# Fitting a nanobody to a polar patch of CutA

A mostly polar protein surface is hard to grip. Its hydrogen-bonding groups are already satisfied by water, and it offers little hydrophobic area to bury. The site considered here, on the divalent-cation tolerance protein CutA, posed that problem. All structures and binding outcomes below came from computation, not measurement.

Target sequence: MTHQTKLIYVFWMCREKQEAKKIIRGLLDQRLIACASIFPEVESIYRWEGKIEESQEVKVILKTTLKHFGAAQSYIQKHCSYEVPEILQVDIAQGNPRYLSWVVQETSFSDHS

Starting nanobody: EVQLVESGGGLVQAGESLRLSCAASGSTDNIEFMGWYRQPPGKQREGVAAITELGTLYYAESVKGRFAISKANAKNTVYLQMNSLRPEDTAVYYCKVIVNYVDYWGQGTQVTVSS

This is the structural model for those sequences.
């Protein structure tokens, strides 16, 4: 059997840094991601329930493969404080082959199929 | 295209040993990952052991100390030495290899451990 592995980022907005770190450690422990980058002071401006709001948030970029997106999303939604967190798949079209290989290697042992 | 040939399964008694082999052939430049998974009767396939191109070793907790993974790079072959086998190790064992971001799976080899 053959399966094409697709590399992805997951863009995730989190309320604050310590929450992000706790969830990221859980994702790493489960081999659902290879790594995460945290951007700790992001200002978000948006319309919510008819009102323009501004808030400070934490942006997280996770590196993983497509097959793990569903499990990563479920884990984040279960543990984050937001009811409707931003969790977005961003496909990686190409990159440094050694780095992409490392992402694949770090997330492959937990595969069930 | 990569082809995987698994061998070494069989019927053994509890406490005995088996050695599984998986040989990869075809377009095998830059093998990134070689590993063993198993599917016990009526259960989901689970990871057993793996070795990466970068030298990282993985073992399921249930097999640590009993199973050992190794590879022969010149032969593109991964081995699983399974010692002190238990009836709960009974499963179809599958080889997985990753080459150029593509997963390749073997057809599986049956390991049956009788008490």

Residues are numbered sequentially along each chain, not by an antibody scheme. Every change was made in the nanobody, and CutA residues are marked as the target's. Each design was built from and compared with the reference, the best design so far. The first reference was the starting nanobody, which could not be placed reliably on the target.

## 1. Thr52Phe + Ile98Thr

Neither Thr52 in CDR2 nor Ile98 in CDR3 had known contacts. Enlarging the first and making the second polar came out behind in the prediction. The pose remained uncertain, so no contact explained the loss.

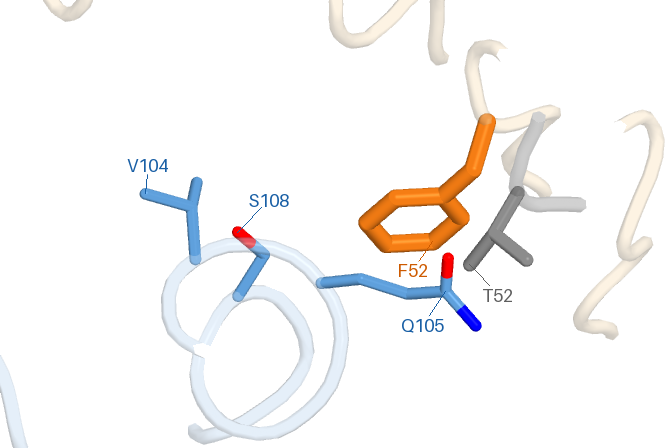
Thr52Phe is shown with target Val104, Gln105 and Ser108, with the old side chain gray, the new one orange and target residues blue. In every panel, a dashed line is a polar contact in that particular model; the text counts only contacts that most of the models share.

## 2. Tyr58Trp + Lys96Gln

This design enlarged a CDR2 ring and removed a CDR3 charge, both at positions without established partners. It underperformed in silico and again gave no dependable pose.

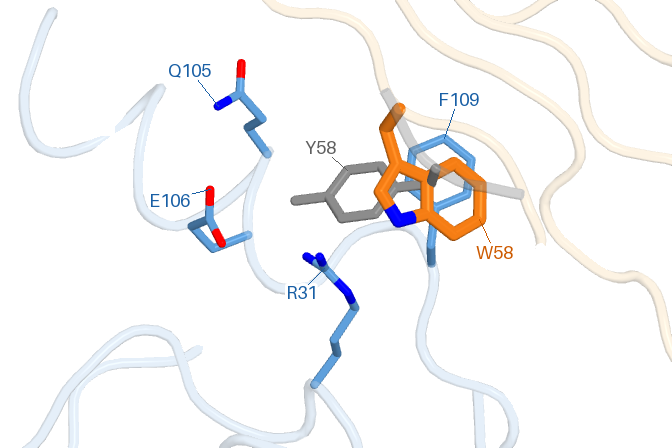
Tyr58Trp is shown with target Arg31, Gln105, Glu106 and Phe109.

## 3. Thr52Tyr + Asp103Thr

Thr52 received another aromatic replacement, while Asp103 in CDR3, also without defined contacts, lost its charge. The pair was predicted to be harmful. With placement still unresolved, neither change could be singled out.

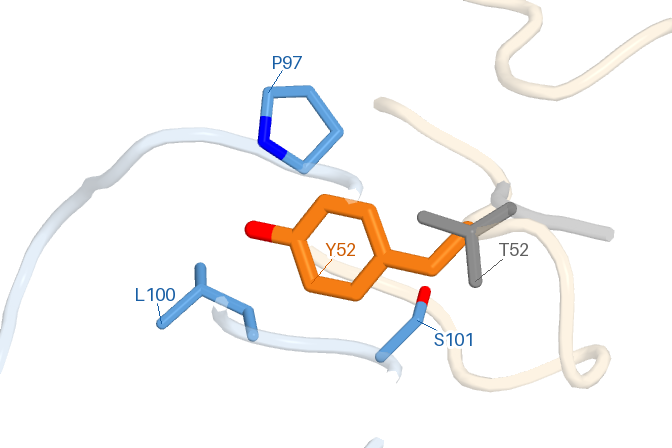
Thr52Tyr is shown with target Pro97, Leu100 and Ser101, the old binder laid onto the new pose.

## 4. Leu54Glu + Thr56Ser

Leu54 and Thr56, two CDR2 residues with no assigned partners, became acidic and smaller, respectively. The changes were predicted to be harmless but no help. The pose stayed uncertain, and the reference was kept.

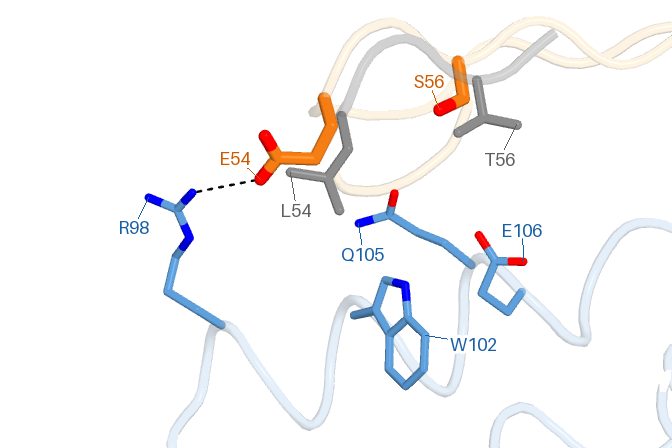
Leu54Glu + Thr56Ser is shown with target Arg98, Trp102, Gln105 and Glu106.

## 5. Thr52Ser + Ile98Tyr

Here Thr52 shrank and Ile98 became aromatic, their original contacts still unknown. The design came out behind in the prediction, with no trustworthy interface to show why.

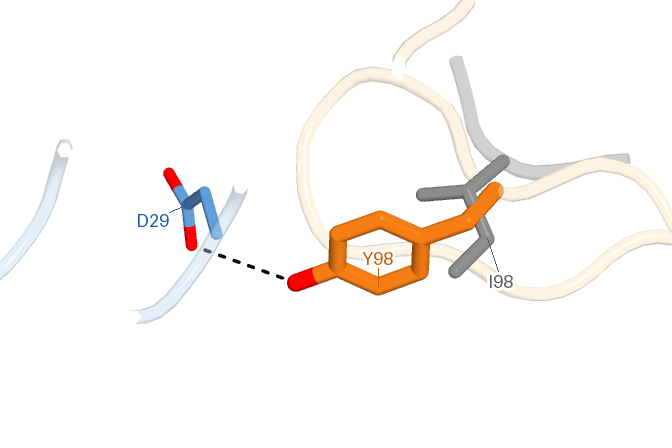
Ile98Tyr is shown with target Asp29, the old binder laid onto the new pose.

## 6. Lys96Pro + Val102Phe

Both changes fell in CDR3, at residues with no established contacts. Together they underperformed in silico, and no reliable pose emerged. Proline restricts the backbone and may have distorted the loop, though Phe102 could also have been responsible.

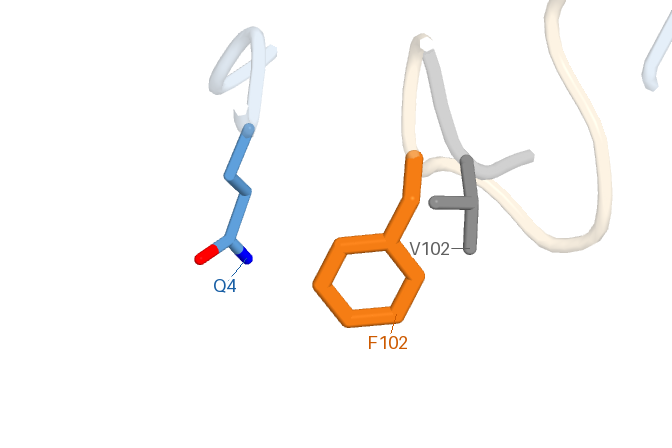
Val102Phe is shown with target Gln4, the old binder laid onto the new pose.

## 7. Thr56Lys + Tyr101Thr

Thr56 in CDR2 gained a charge and Tyr101 in CDR3 lost its ring; neither had defined partners. The design came out about level in the prediction and was not kept.

It did, however, yield a readable interface. The backbone of Thr101 hydrogen-bonded to both the backbone and side chain of target Thr5, and the residue rested against target Val104. Lys56 formed a salt bridge with target Glu106 but sat near the positive target Arg31, so repulsion may have offset attraction.

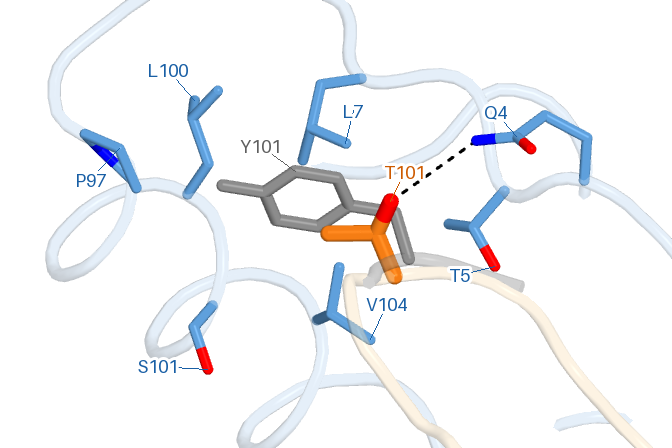
Tyr101Thr is shown with target residues including Thr5, Leu100 and Val104.

## 8. Phe33Tyr + Tyr59Arg

Phe33 in CDR1 gained a hydroxyl and Tyr59 in CDR2 became basic, both without known contacts beforehand. The pair made little difference in silico. The pose remained unresolved, and neither change was retained.

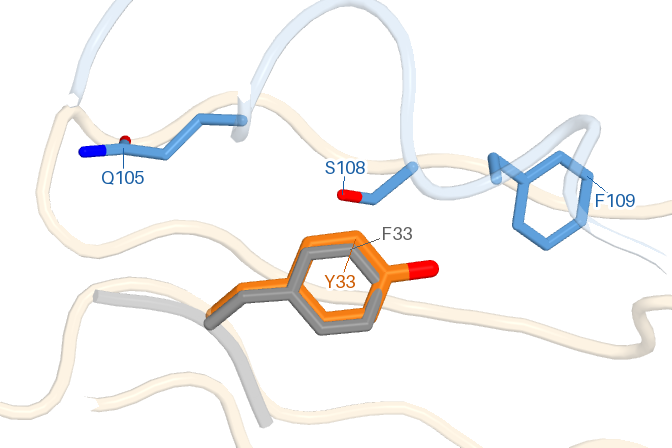
Phe33Tyr is shown with target Gln105, Ser108 and Phe109.

## 9. Tyr101Leu + Asp103Gln

In CDR3, Tyr101 became aliphatic and Asp103 became a longer, neutral amide. Neither had established contacts in the reference. This design came out far ahead in the prediction and became the new reference.

Leu101 made the backbone hydrogen bonds to target Thr5 seen with threonine, and nestled against target Leu100 and Val104. Gln103 paired backbone to backbone with target His3, while its side chain reached the backbone of target Ser113. CDR3 thus appeared to lie along the target's N-terminal strand, held by a hydrophobic anchor. Losing the acid near target Asp111 may also have helped, but the two contributions could not be separated.

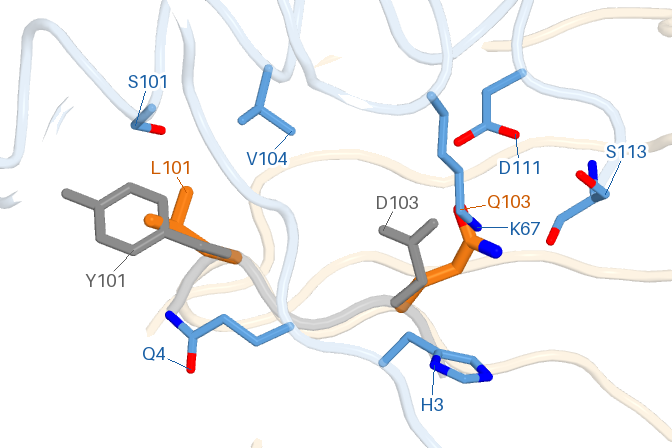
Tyr101Leu + Asp103Gln is shown with target residues including His3, Val104, Asp111 and Ser113.

## 10. Glu32His + Asn100Thr

Glu32 in CDR1 hydrogen-bonded to target Ser101 and lay against it and target Gln105. Asn100 in CDR3 only grazed target Gln4. Replacing both was predicted to be very harmful, and the pose became unreliable. Histidine may have fitted poorly against the helix, or Asn100 may have supported the loop's shape.

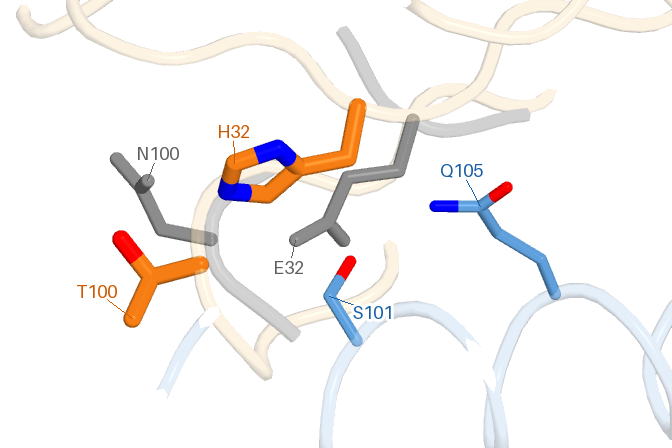
Glu32His + Asn100Thr is shown with target Ser101 and Gln105.

## 11. Tyr58Lys + Ile98Val

Tyr58 lay against target Arg31 and Phe109 and hydrogen-bonded to target Glu106 and the backbone of target Gln105. Ile98 touched target Val104. The design underperformed badly in silico and lost its defined pose. Lysine would have put a positive charge near target Arg31, and valine would have shortened a hydrophobic contact; either could have mattered.

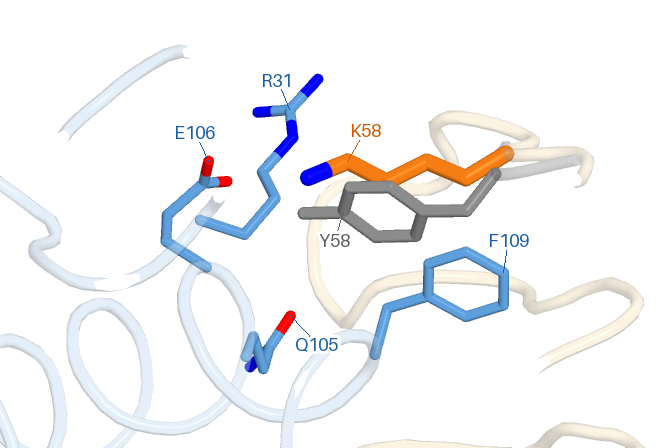
Tyr58Lys is shown with target Arg31, Gln105, Glu106 and Phe109, the variant laid onto the earlier design's pose.

## 12. Thr52Leu + Tyr58Ile

Thr52 rested on target Gln105, while Tyr58 made the ring contacts and hydrogen bonds just described. With both made aliphatic, the design outperformed the reference in silico and replaced it.

Leu52 still met target Gln105, and Ile58 kept target Arg31 and Phe109 without tyrosine's hydrogen bonds. Elsewhere, Leu101 gained contact with target Ser101, and the Gln103 side chain switched from target Ser113 to target Asp111. Nonpolar fit in CDR2 seemed to matter more than the lost hydrogen bonds.

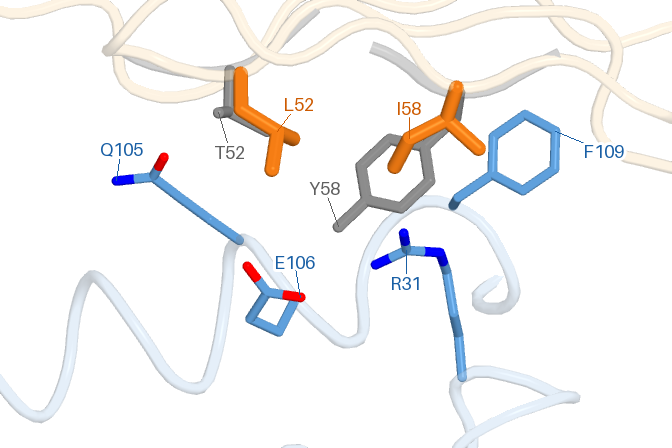
Tyr58Ile + Thr52Leu is shown with target Arg31, Gln105, Glu106 and Phe109.

## 13. Glu32Gly + Leu101Tyr

Glu32 touched target Ser101 and Gln105. Leu101 bonded to target Thr5 and sat against target Leu100, Ser101 and Val104. The pair came out far behind in the prediction.

Gly32 scarcely reached target Gln105. Tyr101 kept the helix contacts and added target Pro97, but lost the bonds to target Thr5, suggesting that the ring displaced the CDR3 backbone. Binder Phe33, Tyr37 and Leu52 also lost contacts. New ones, including a salt bridge from binder Lys96 to target Asp111, evidently did not compensate.

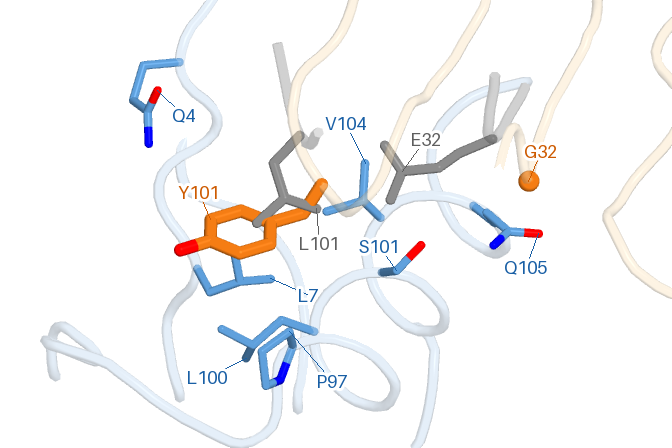
Leu101Tyr + Glu32Gly is shown with target residues including Pro97, Leu100, Ser101, Val104 and Gln105.

## 14. Ala50Thr + Gln103Leu

Ala50 in CDR2 touched target Phe109, and Gln103 hydrogen-bonded to target His3 and Asp111. These changes were predicted to be harmful.

Leu103 kept the backbone pairing and leaned on target His3, but could not bond to target Asp111. Thr50 still met target Phe109, whereas binder Phe33 no longer did. Crowding around that ring or the missing polar bond may explain the loss.

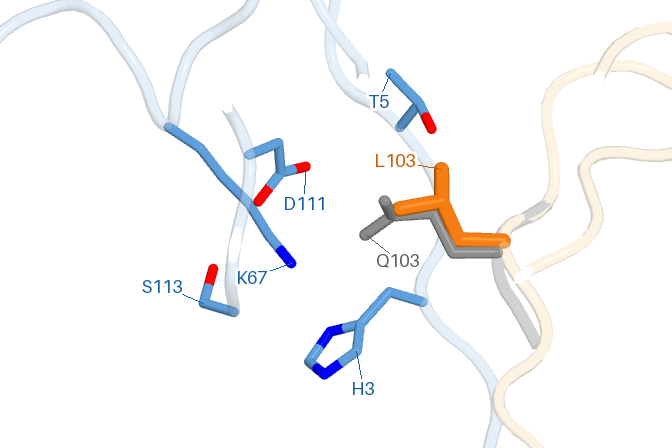
Gln103Leu is shown with target residues including His3, Asp111 and Ser113.

## 15. Phe33Ile + Leu101Ile

Phe33 lay against target Ser108 and Phe109, while Leu101 linked the target's strand and helix. With isoleucine at both positions, the design fell far behind in the prediction and could no longer be placed reliably. Hydrophobicity alone was apparently insufficient: the flat ring at 33, leucine's shape at 101, or both probably mattered.

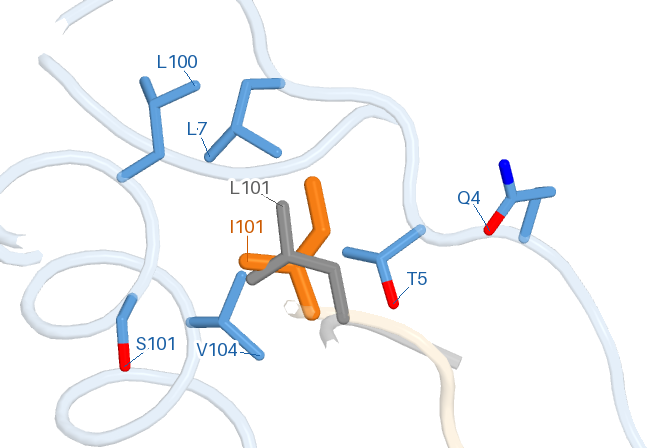
Leu101Ile is shown with target residues including Thr5, Leu7, Leu100 and Val104.

## 16. Leu52Ile + Tyr104Ser

Leu52 touched target Gln105, and Tyr104 in CDR3 covered target Thr2. This combination underperformed in silico.

Ile52 kept its contact, but Ser104 only brushed target Met1 and Thr2, and binder Gln103 swung back from target Asp111 to target Ser113. Losing the ring's coverage was a plausible cause, although it was not tested alone.

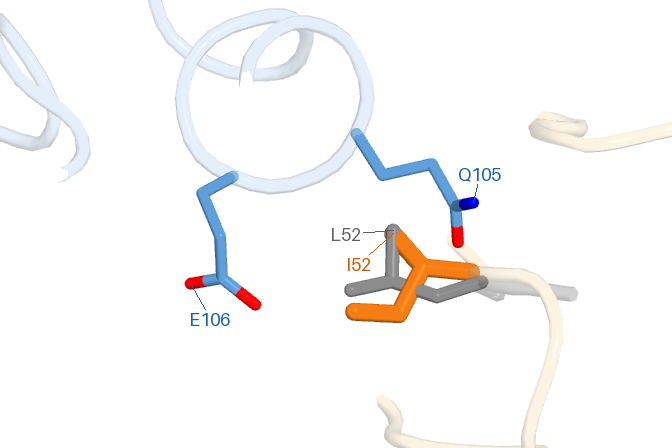
Leu52Ile is shown with target Gln105 and Glu106.

## 17. Glu32Val + Glu53Lys

Glu32 bonded to target Ser101 and touched target Gln105. Glu53 in CDR2 bonded to target Gln105 through both backbone and side chain. Replacing the two acids was predicted to be helpful, and the design became the reference.

Val32 kept the contact with target Gln105, and Lys53 kept only the backbone bond. Binder Lys96 gained a bond to target Ser108, Val102 met target Gln4, and Leu101 traded target Val104 for target Leu7. Gln103 lost its bond to target Asp111. Removing negative charge near target Glu106 may have helped, though no new salt bridge appeared and the contacts did not clearly explain the gain.

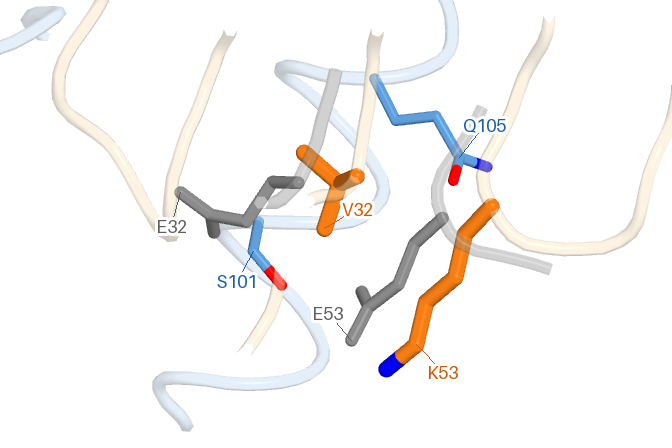
Glu32Val + Glu53Lys is shown with target Ser101 and Gln105.

## What this target wants from a binder

The best design was design 17, which carried Glu32Val + Thr52Leu + Glu53Lys + Tyr58Ile + Tyr101Leu + Asp103Gln. It far outperformed the starting nanobody in silico and had a confidently predicted interface.

Final nanobody: EVQLVESGGGLVQAGESLRLSCAASGSTDNIVFMGWYRQPPGKQREGVAAILKLGTLIYAESVKGRFAISKANAKNTVYLQMNSLRPEDTAVYYCKVIVNLVQYWGQGTQVTVSS

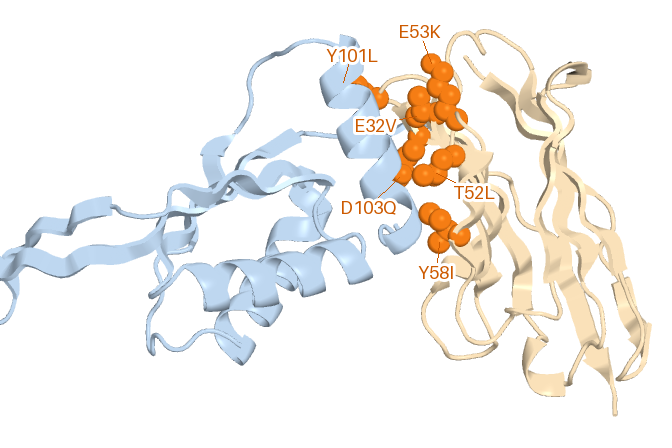
The whole final complex is shown with the target pale blue, the binder pale orange and side chains that differ from the start as orange spheres.

The predictions favored a CDR3 whose backbone at 101 and 103 paired with target Thr5 and His3. Leucine suited 101, against target Leu7 and Leu100, and neutral, polar glutamine suited 103. Beside them, Ile98 met target Val104 and Tyr104 covered target Thr2.

Along the target helix, they favored mostly nonpolar side chains of the right shape: binder Val32 and Leu52 against target Gln105, and binder Phe33, a small Ala50 and Ile58 around target Phe109. Lys53 held target Gln105 through its backbone. Binder Lys96 bonded to target Ser108 and Asp111, while framework Tyr37, Arg45 and Trp105 engaged the target's C-terminal end around His112.

The predictions argued against tyrosine or isoleucine at 101, lysine at 58, glycine or histidine at 32, leucine at 103, and removing the rings at 33 and 104. Because every change was tested in a pair, these preferences remain inferences about individual positions.